We begin with an 86-residue minibinder and its target, ferrous iron transport protein A from Acidobacteriota. Every structure and binding outcome you will meet here is a computer prediction, not a measurement.

Here is the target: MLPRRRTKRLTLEDVALSREATVAEIDGGRRVRSHLNTLGIHVGDVIRVVERAPFRGPVLVEIHGTRVALGRGIARKVKVDTDALRPGRPA

And here is the starting binder: MKSNKELIEEIKELIKELNKRYGVSYKVEDGKVYVIITEKLPDKLLPYMQGYLPYDKKSKSFVMDDETDKEMLIETVEFLKNYLAQ

Computed backbone of the complex, before any changes:
């Protein structure tokens, strides 16, 4: 995917391991938002990326002390703000 | 691009392949497909599927139908194919 000239909004798929990010937007419509809400993920929540499973597997994240697996496509629909672009803070 | 119905049929075929080695089957009820775990799975397979398909804790089944998000179905197909091809 070709990056745009303006600052690209990161998605949850782009966040590095051990980094935190705040959910800014869920881009996938009502059904996707409902699924994520059932998993405990809402706009405004802080999420930490714990692991990227091998073989193009899901992204494992931690939210509110609970670990949740998200497929890569769903993770791409979670747009994030990461003020932790600084090292050691989540992106 | 494949329809949701076509993707679900592909997933059913992949579940049949998984069932040859593991306790995984499916049933179809009222247009929904329930992926049922009947025996112990490899450590990584069950938790990873939770990232692709809605999981119903009461029935211990992953659920999909023609209204499931298409990208979730596509990624389920890709994951299962890669898993089985190893």
């Amino acid at each position: 995917m070709l990056p745009r000239r303006r600052t690209k909004r990161l998605t949850l798929e782009d966040v590095a391991l051990s980094r935190e990010a705040t959910v800014a937007e869920i881009d996938g419509g009502r059904r996707v938002r409902s699924h994520l809400n059932t998993l405990g993920i809402h706009v405004g929540d802080v999420i930490r990326v714990v692991e990227r499973a091998p073989f193009r597997g899901p992204v494992l994240v931690e939210i509110h002390g609970t670990r949740v697996a998200l497929g890569r496509g769903i993770a791409r629909k979670v747009k994030v703000d990461t003020d932790a672009l600084r090292p050691g803070r989540p992106a | 691009m494949k329809s949701n119905k076509e993707l679900i049929e592909e997933i059913k075929e992949l579940i049949k392949e998984l069932n040859k080695r593991y306790g995984v089957s499916y049933k179809v009820e009222d247009g929904k497909v329930y992926v049922i775990i009947t025996e112990k799975l490899p450590d990584k397979l069950l938790p990873y599927m939770q990232g692709y398909l809605p999981y119903d804790k009461k029935s211990k089944s992953f659920v999909m139908d023609d209204e499931t998000d298409k990208e979730m179905l596509i990624e389920t197909v890709e994951f299962l194919k890669n898993y089985l091809a190893q």

The binder sits on the target mainly through its second and third helices. From helix 2, Y48 and Y52 lie against the target's P58, while G51 makes a backbone-to-backbone hydrogen bond with the target's G71. From helix 3, M72 rests on the target's H35 and I74. Nearby, the binder's acidic D69, E71 and E75 form salt bridges with the target's R76 and K77.

Each round makes substitutions in the binder and compares the result with the baseline, our best design so far.

## Round 1: Y48V and E71L

Together, Y48V and E71L decrease the binder's predicted affinity. Valine is much shorter than the tyrosine that covers the target's A53 and P58, and leucine cannot replace glutamate's salt bridges to the target's R76 and K77. The variant has no reliable pose, and either substitution could be responsible.

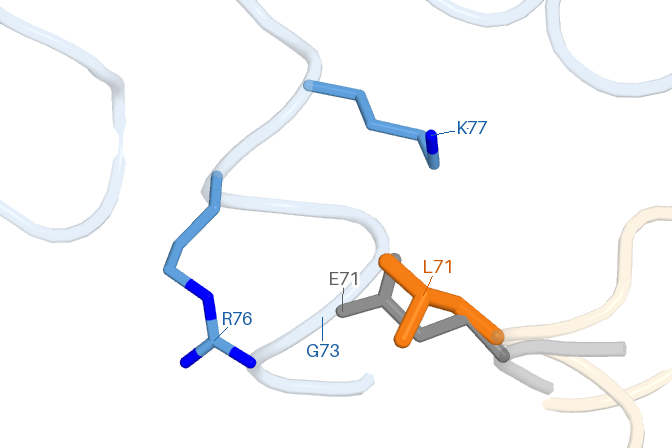
E71L beside the target's G73, R76 and K77, with the old side chain gray, the new one orange and target residues blue, as in all close-ups. These views use one predicted model apiece and draw its polar contacts as dashes; the description keeps to bonds found in a majority of the models.

## Round 2: E67R

Set against the baseline, E67R underperforms in the prediction. The original residue's backbone hydrogen-bonds to the target's R31. Putting one arginine near another may cause repulsion, though the new pose is too uncertain to tell.

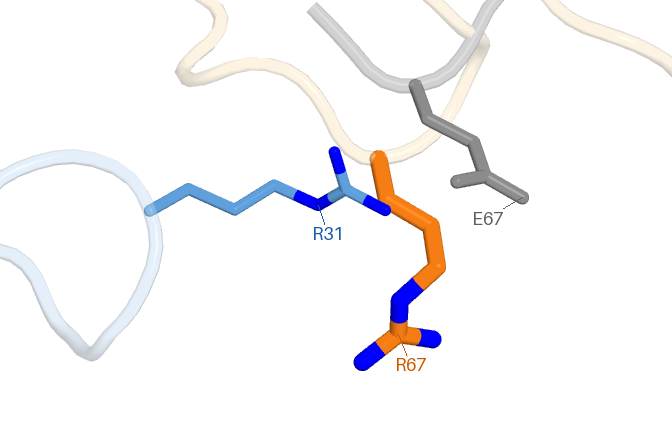
E67R with the target's R31.

## Round 3: Y48F and N82S

The Y48F and N82S variant loses predicted affinity. Phenylalanine keeps the ring but drops the hydroxyl, and serine shortens a helix 3 residue that only grazes the target's F55 and R56. These modest changes leave no dependable pose, and the old contacts do not explain why.

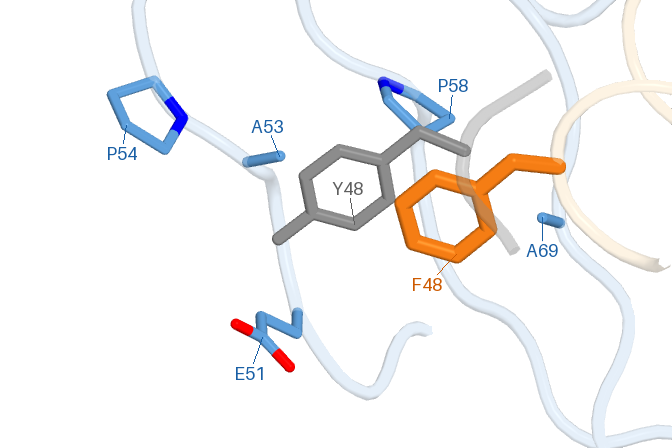
Y48F among the target's E51, A53, P54, P58 and A69.

## Round 4: L53F and E71I

With L53F and E71I present, modelled binding appears diminished. A loop leucine at the fringe of the target's H35 becomes bulkier, and position 71 again loses its charge. The placement is uncertain, and we cannot separate the two effects.

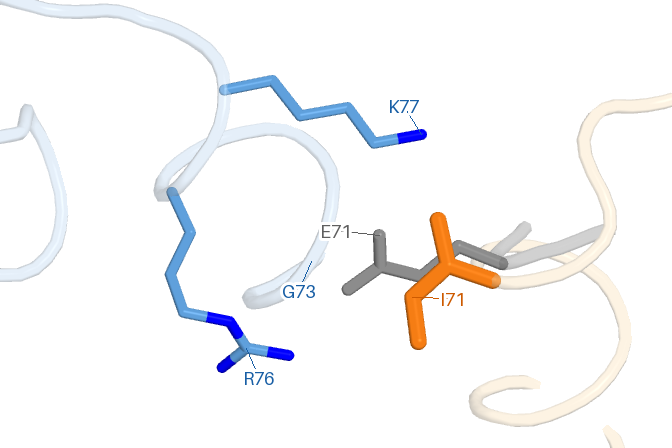
E71I near the target's G73, R76 and K77, with the variant laid onto the earlier design's pose.

## Round 5: E71I and F79V

For E71I with F79V, the short version is that we expect worse binding. The binder's F79 only brushes the target's G57, whereas E71 holds two salt bridges. Again no trustworthy pose emerges. The lost charge is a recurring suspect, but it always comes with a second substitution.

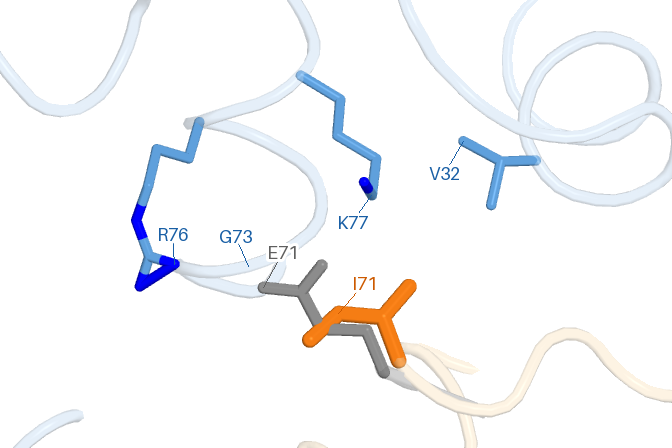
E71I with the target's V32, G73, R76 and K77.

## Round 6: D69Y

As a variant of the baseline, D69Y is predicted to bind about equally well. That is surprising, since the aspartate sits against the target's V32 and pairs with its K77. With no credible pose, we cannot say whether tyrosine compensates. We still have the starting design as our baseline.

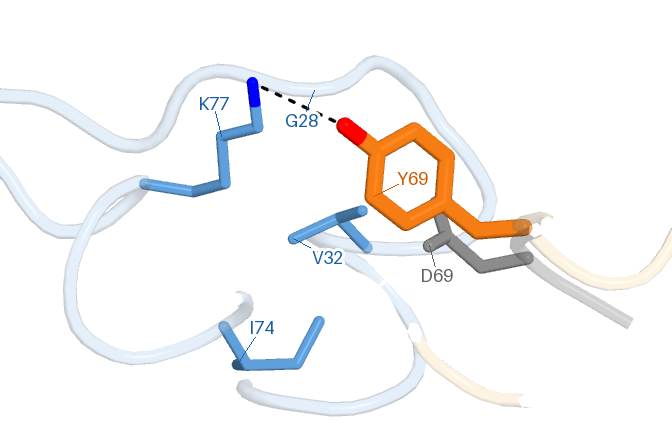
D69Y amid the target's G28, V32, I74 and K77.

## Round 7: P54T

Within the binder, P54T increases predicted affinity. This loop proline hardly reaches the target's H35, but threonine hydrogen-bonds to it. A small polar side chain can offer histidine a partner that proline cannot, which plausibly explains the gain. P54T joins the baseline.

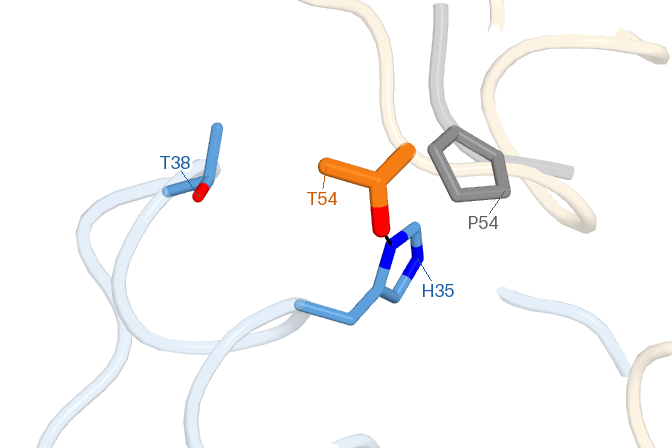
P54T next to the target's H35 and T38.

## Round 8: Y48R

Y48R falls short of the new baseline in predicted binding. Tyrosine lies against the target's P58, and with arginine the binder has no reliable pose. Aromatic rings stack well on proline, and a flexible, charged chain is probably a poor stand-in. Round 3 cautions, though, that a ring alone may not suffice.

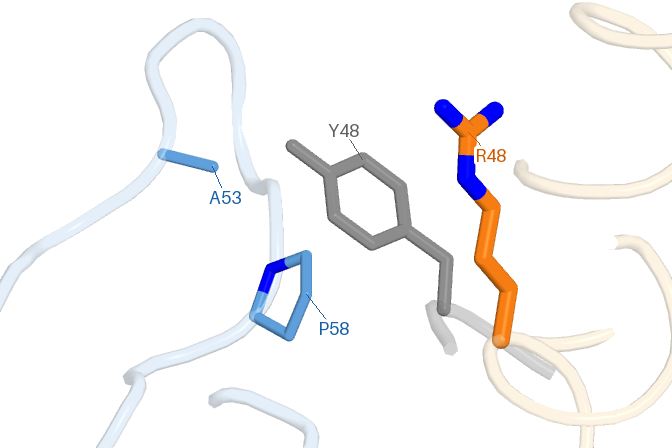
Y48R with the target's A53 and P58.

## Round 9: P47L

The P47L variant gains a great deal of predicted affinity. In helix 2, proline just skims the target's A69. Leucine reaches across L60, V68 and A69, a hydrophobic patch on the target's strands. Burying that patch is the likely benefit, and we carry P47L forward.

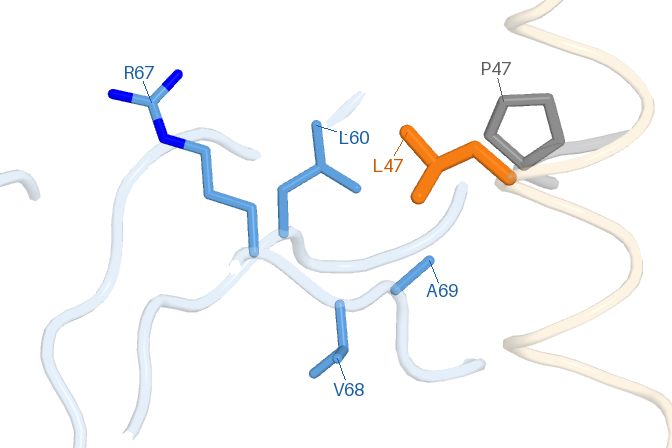
P47L against the target's L60, R67, V68 and A69.

## Round 10: L47M and M72G

In the presence of L47M and M72G, predicted binding is sharply diminished. Methionine at 47 makes only glancing contact with the strands, and glycine at 72 gives up the packing on the target's H35 and I74. The binder also loses E67's salt bridge to the target's R30 and D69's contact with V32, although its Q50 gains a backbone hydrogen bond to H35. Two hydrophobic contacts weaken at once, so we cannot divide the blame.

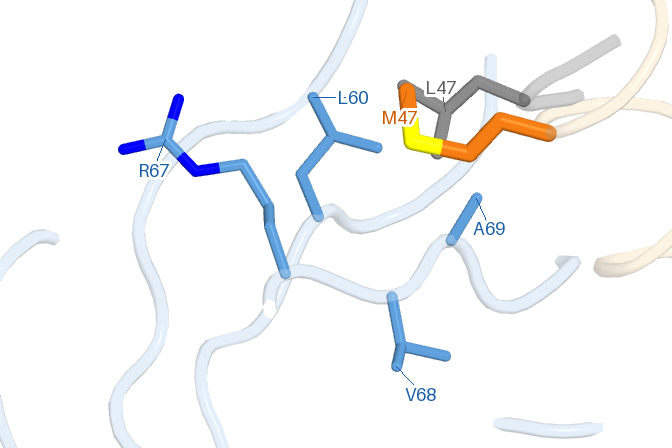
L47M with the target's L60, R67, V68 and A69.

## Round 11: Q50N

The short version for Q50N is likely no change in predicted binding. Both amide side chains in helix 2 only lightly touch the target's H35, L39 and A69, so shortening this one seems to cost little. We keep glutamine.

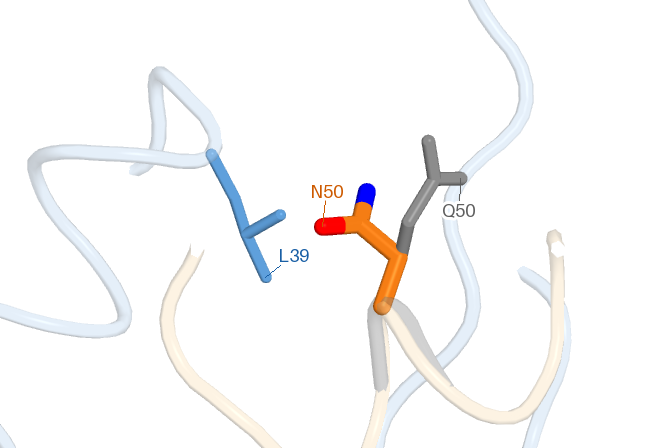
Q50N near the target's L39.

## Round 12: L41F and S59T

The baseline with L41F and S59T is predicted to be a stronger binder. Neither loop position makes lasting contact with the target, before or after. Elsewhere, the binder's Q50 gains a backbone hydrogen bond to the target's H35. The effect may be indirect, through the binder's own shape, but we cannot credit either substitution alone. Both join the baseline.

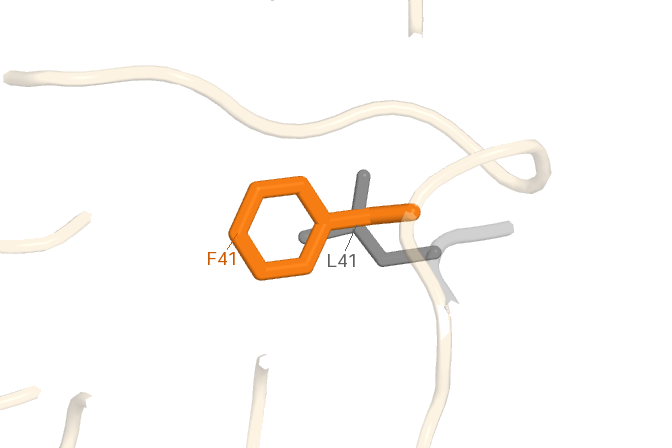
L41F, with no target residue close enough to be drawn.

## Round 13: G51S

G51S greatly decreases the binder's predicted affinity. Serine keeps the backbone bond to the target's G71, hydrogen-bonds to the backbone of its A69, and contacts A69 and L70. But look at the binder's neighboring residues: L47 loses the target's L60, Y48 loses A53, and Y52 loses P58. Even a small side chain seems to wedge helix 2 away from the surface, costing more than its new contacts repay.

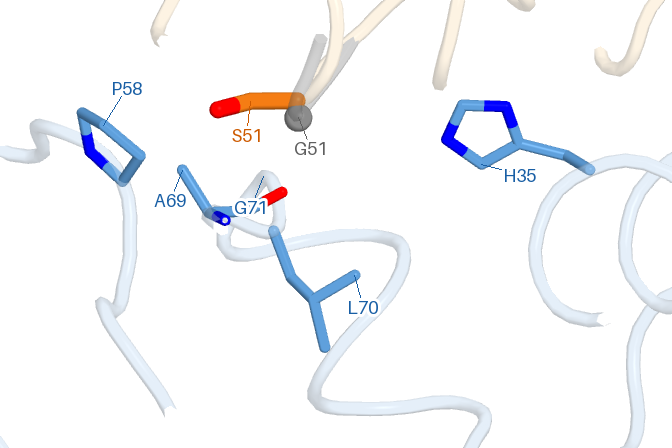
G51S among the target's H35, P58, A69, L70 and G71.

## Round 14: E67D

E67D roughly matches the baseline in the prediction. Aspartate turns a faint contact with the target's R31 into a salt bridge, while the binder's E75 loses its bridge to the target's R76. The gain and loss may cancel, and we keep glutamate.

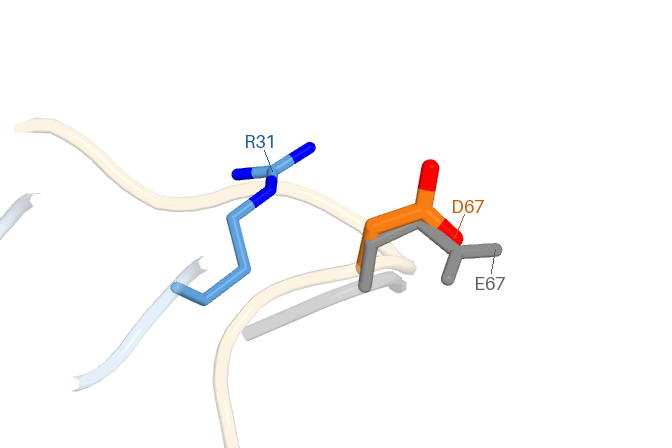
E67D with the target's R31.

## Round 15: Y55Q

The Y55Q variant loses affinity in the model. Old and new loop residues alike make only marginal contact with the target's T38, but the binder's L47 slips off the target's V68. Perhaps the tyrosine helps position helix 2. We retain it.

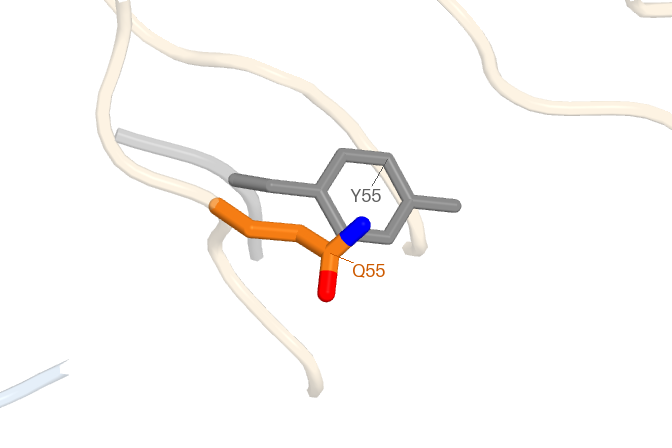
Y55Q, with no target residue near enough to be drawn.

## Round 16: L53Y and D69E

With L53Y and D69E, modelled binding appears greatly diminished. Position 53 stays at the edge of the target's H35, while the longer acid at 69 loses the salt bridge to the target's K77 and most of its contact with V32. The binder's M72 comes off H35, and its E75 loses the bridge to R76.

There are new contacts too, from the binder's Y48, E67 and F79 to the target's E51, R31 and G57, respectively. This looks like an unfavorable shift of the interface, which either substitution could cause.

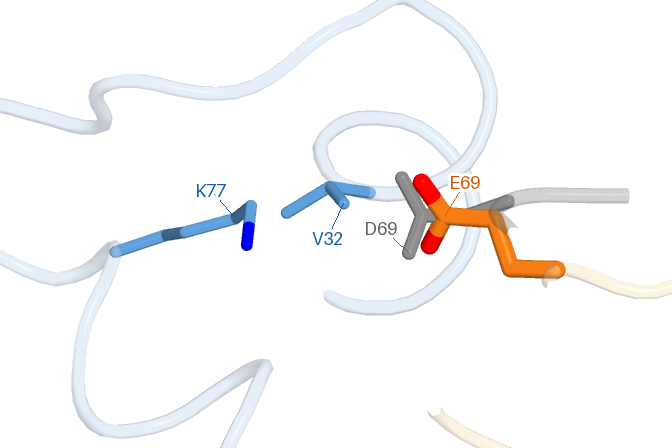
D69E with the target's V32 and K77.

## Round 17: L53H

In short, L53H is expected to bind far worse. Leucine has scant contact with the target's H35, yet histidine leaves no dependable pose, so direct contacts do not explain the loss. All the rings tried here, phenylalanine, tyrosine and histidine, appear in poorer variants, although only histidine is tested alone. Leucine may be supporting the binder's own structure.

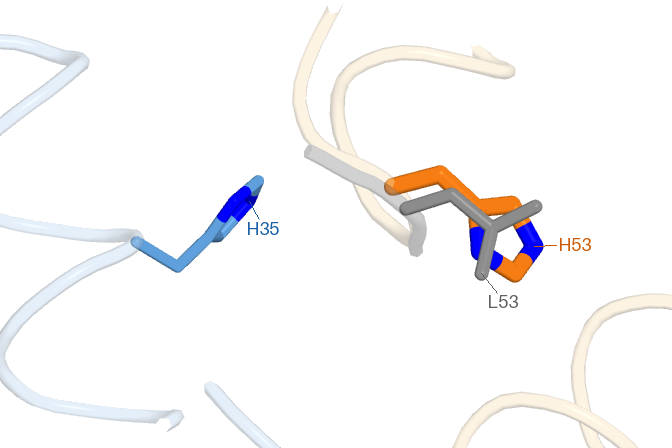
L53H beside the target's H35.

## What the target wants

Our best design is the one from round 12, carrying L41F, P47L, P54T and S59T. It has a confidently modelled interface and is predicted to bind far better than the start.

Here is its sequence: MKSNKELIEEIKELIKELNKRYGVSYKVEDGKVYVIITEKFPDKLLLYMQGYLTYDKKTKSFVMDDETDKEMLIETVEFLKNYLAQ

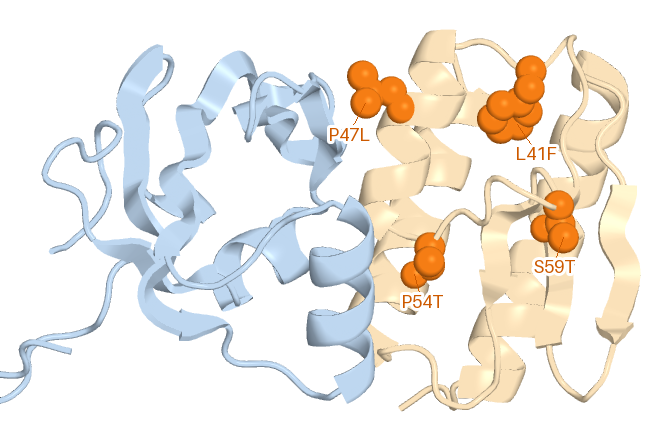
The final complex, with the target pale blue, the binder pale orange and the side chains that differ from the start as orange spheres.

So what do the predictions favor? First, close packing along helix 2. That means leucine at binder position 47 over the target's L60, V68 and A69, tyrosines at 48 and 52 against its P58, and glycine at 51, where the two backbones meet.

Second, they favor engaging the target's H35, with hydrogen bonds from the binder's T54 and the backbone of Q50. The binder's M72 supplies hydrophobic packing on H35 and I74, though it is never changed alone.

Third, the preferred design meets the target's positive charges with acids: D69, E71 and E75 face R76 and K77, and D65 pairs with R31. The evidence for individual salt bridges is weaker, since D69Y comes out about even and E67D brings no net gain.

The predictions argue against a side chain at binder position 51, arginine at 48 or 67, and probably a ring at 53. They also favor keeping Y55 and the F41 and T59 pair, a reminder that residues with little or no target contact can still matter.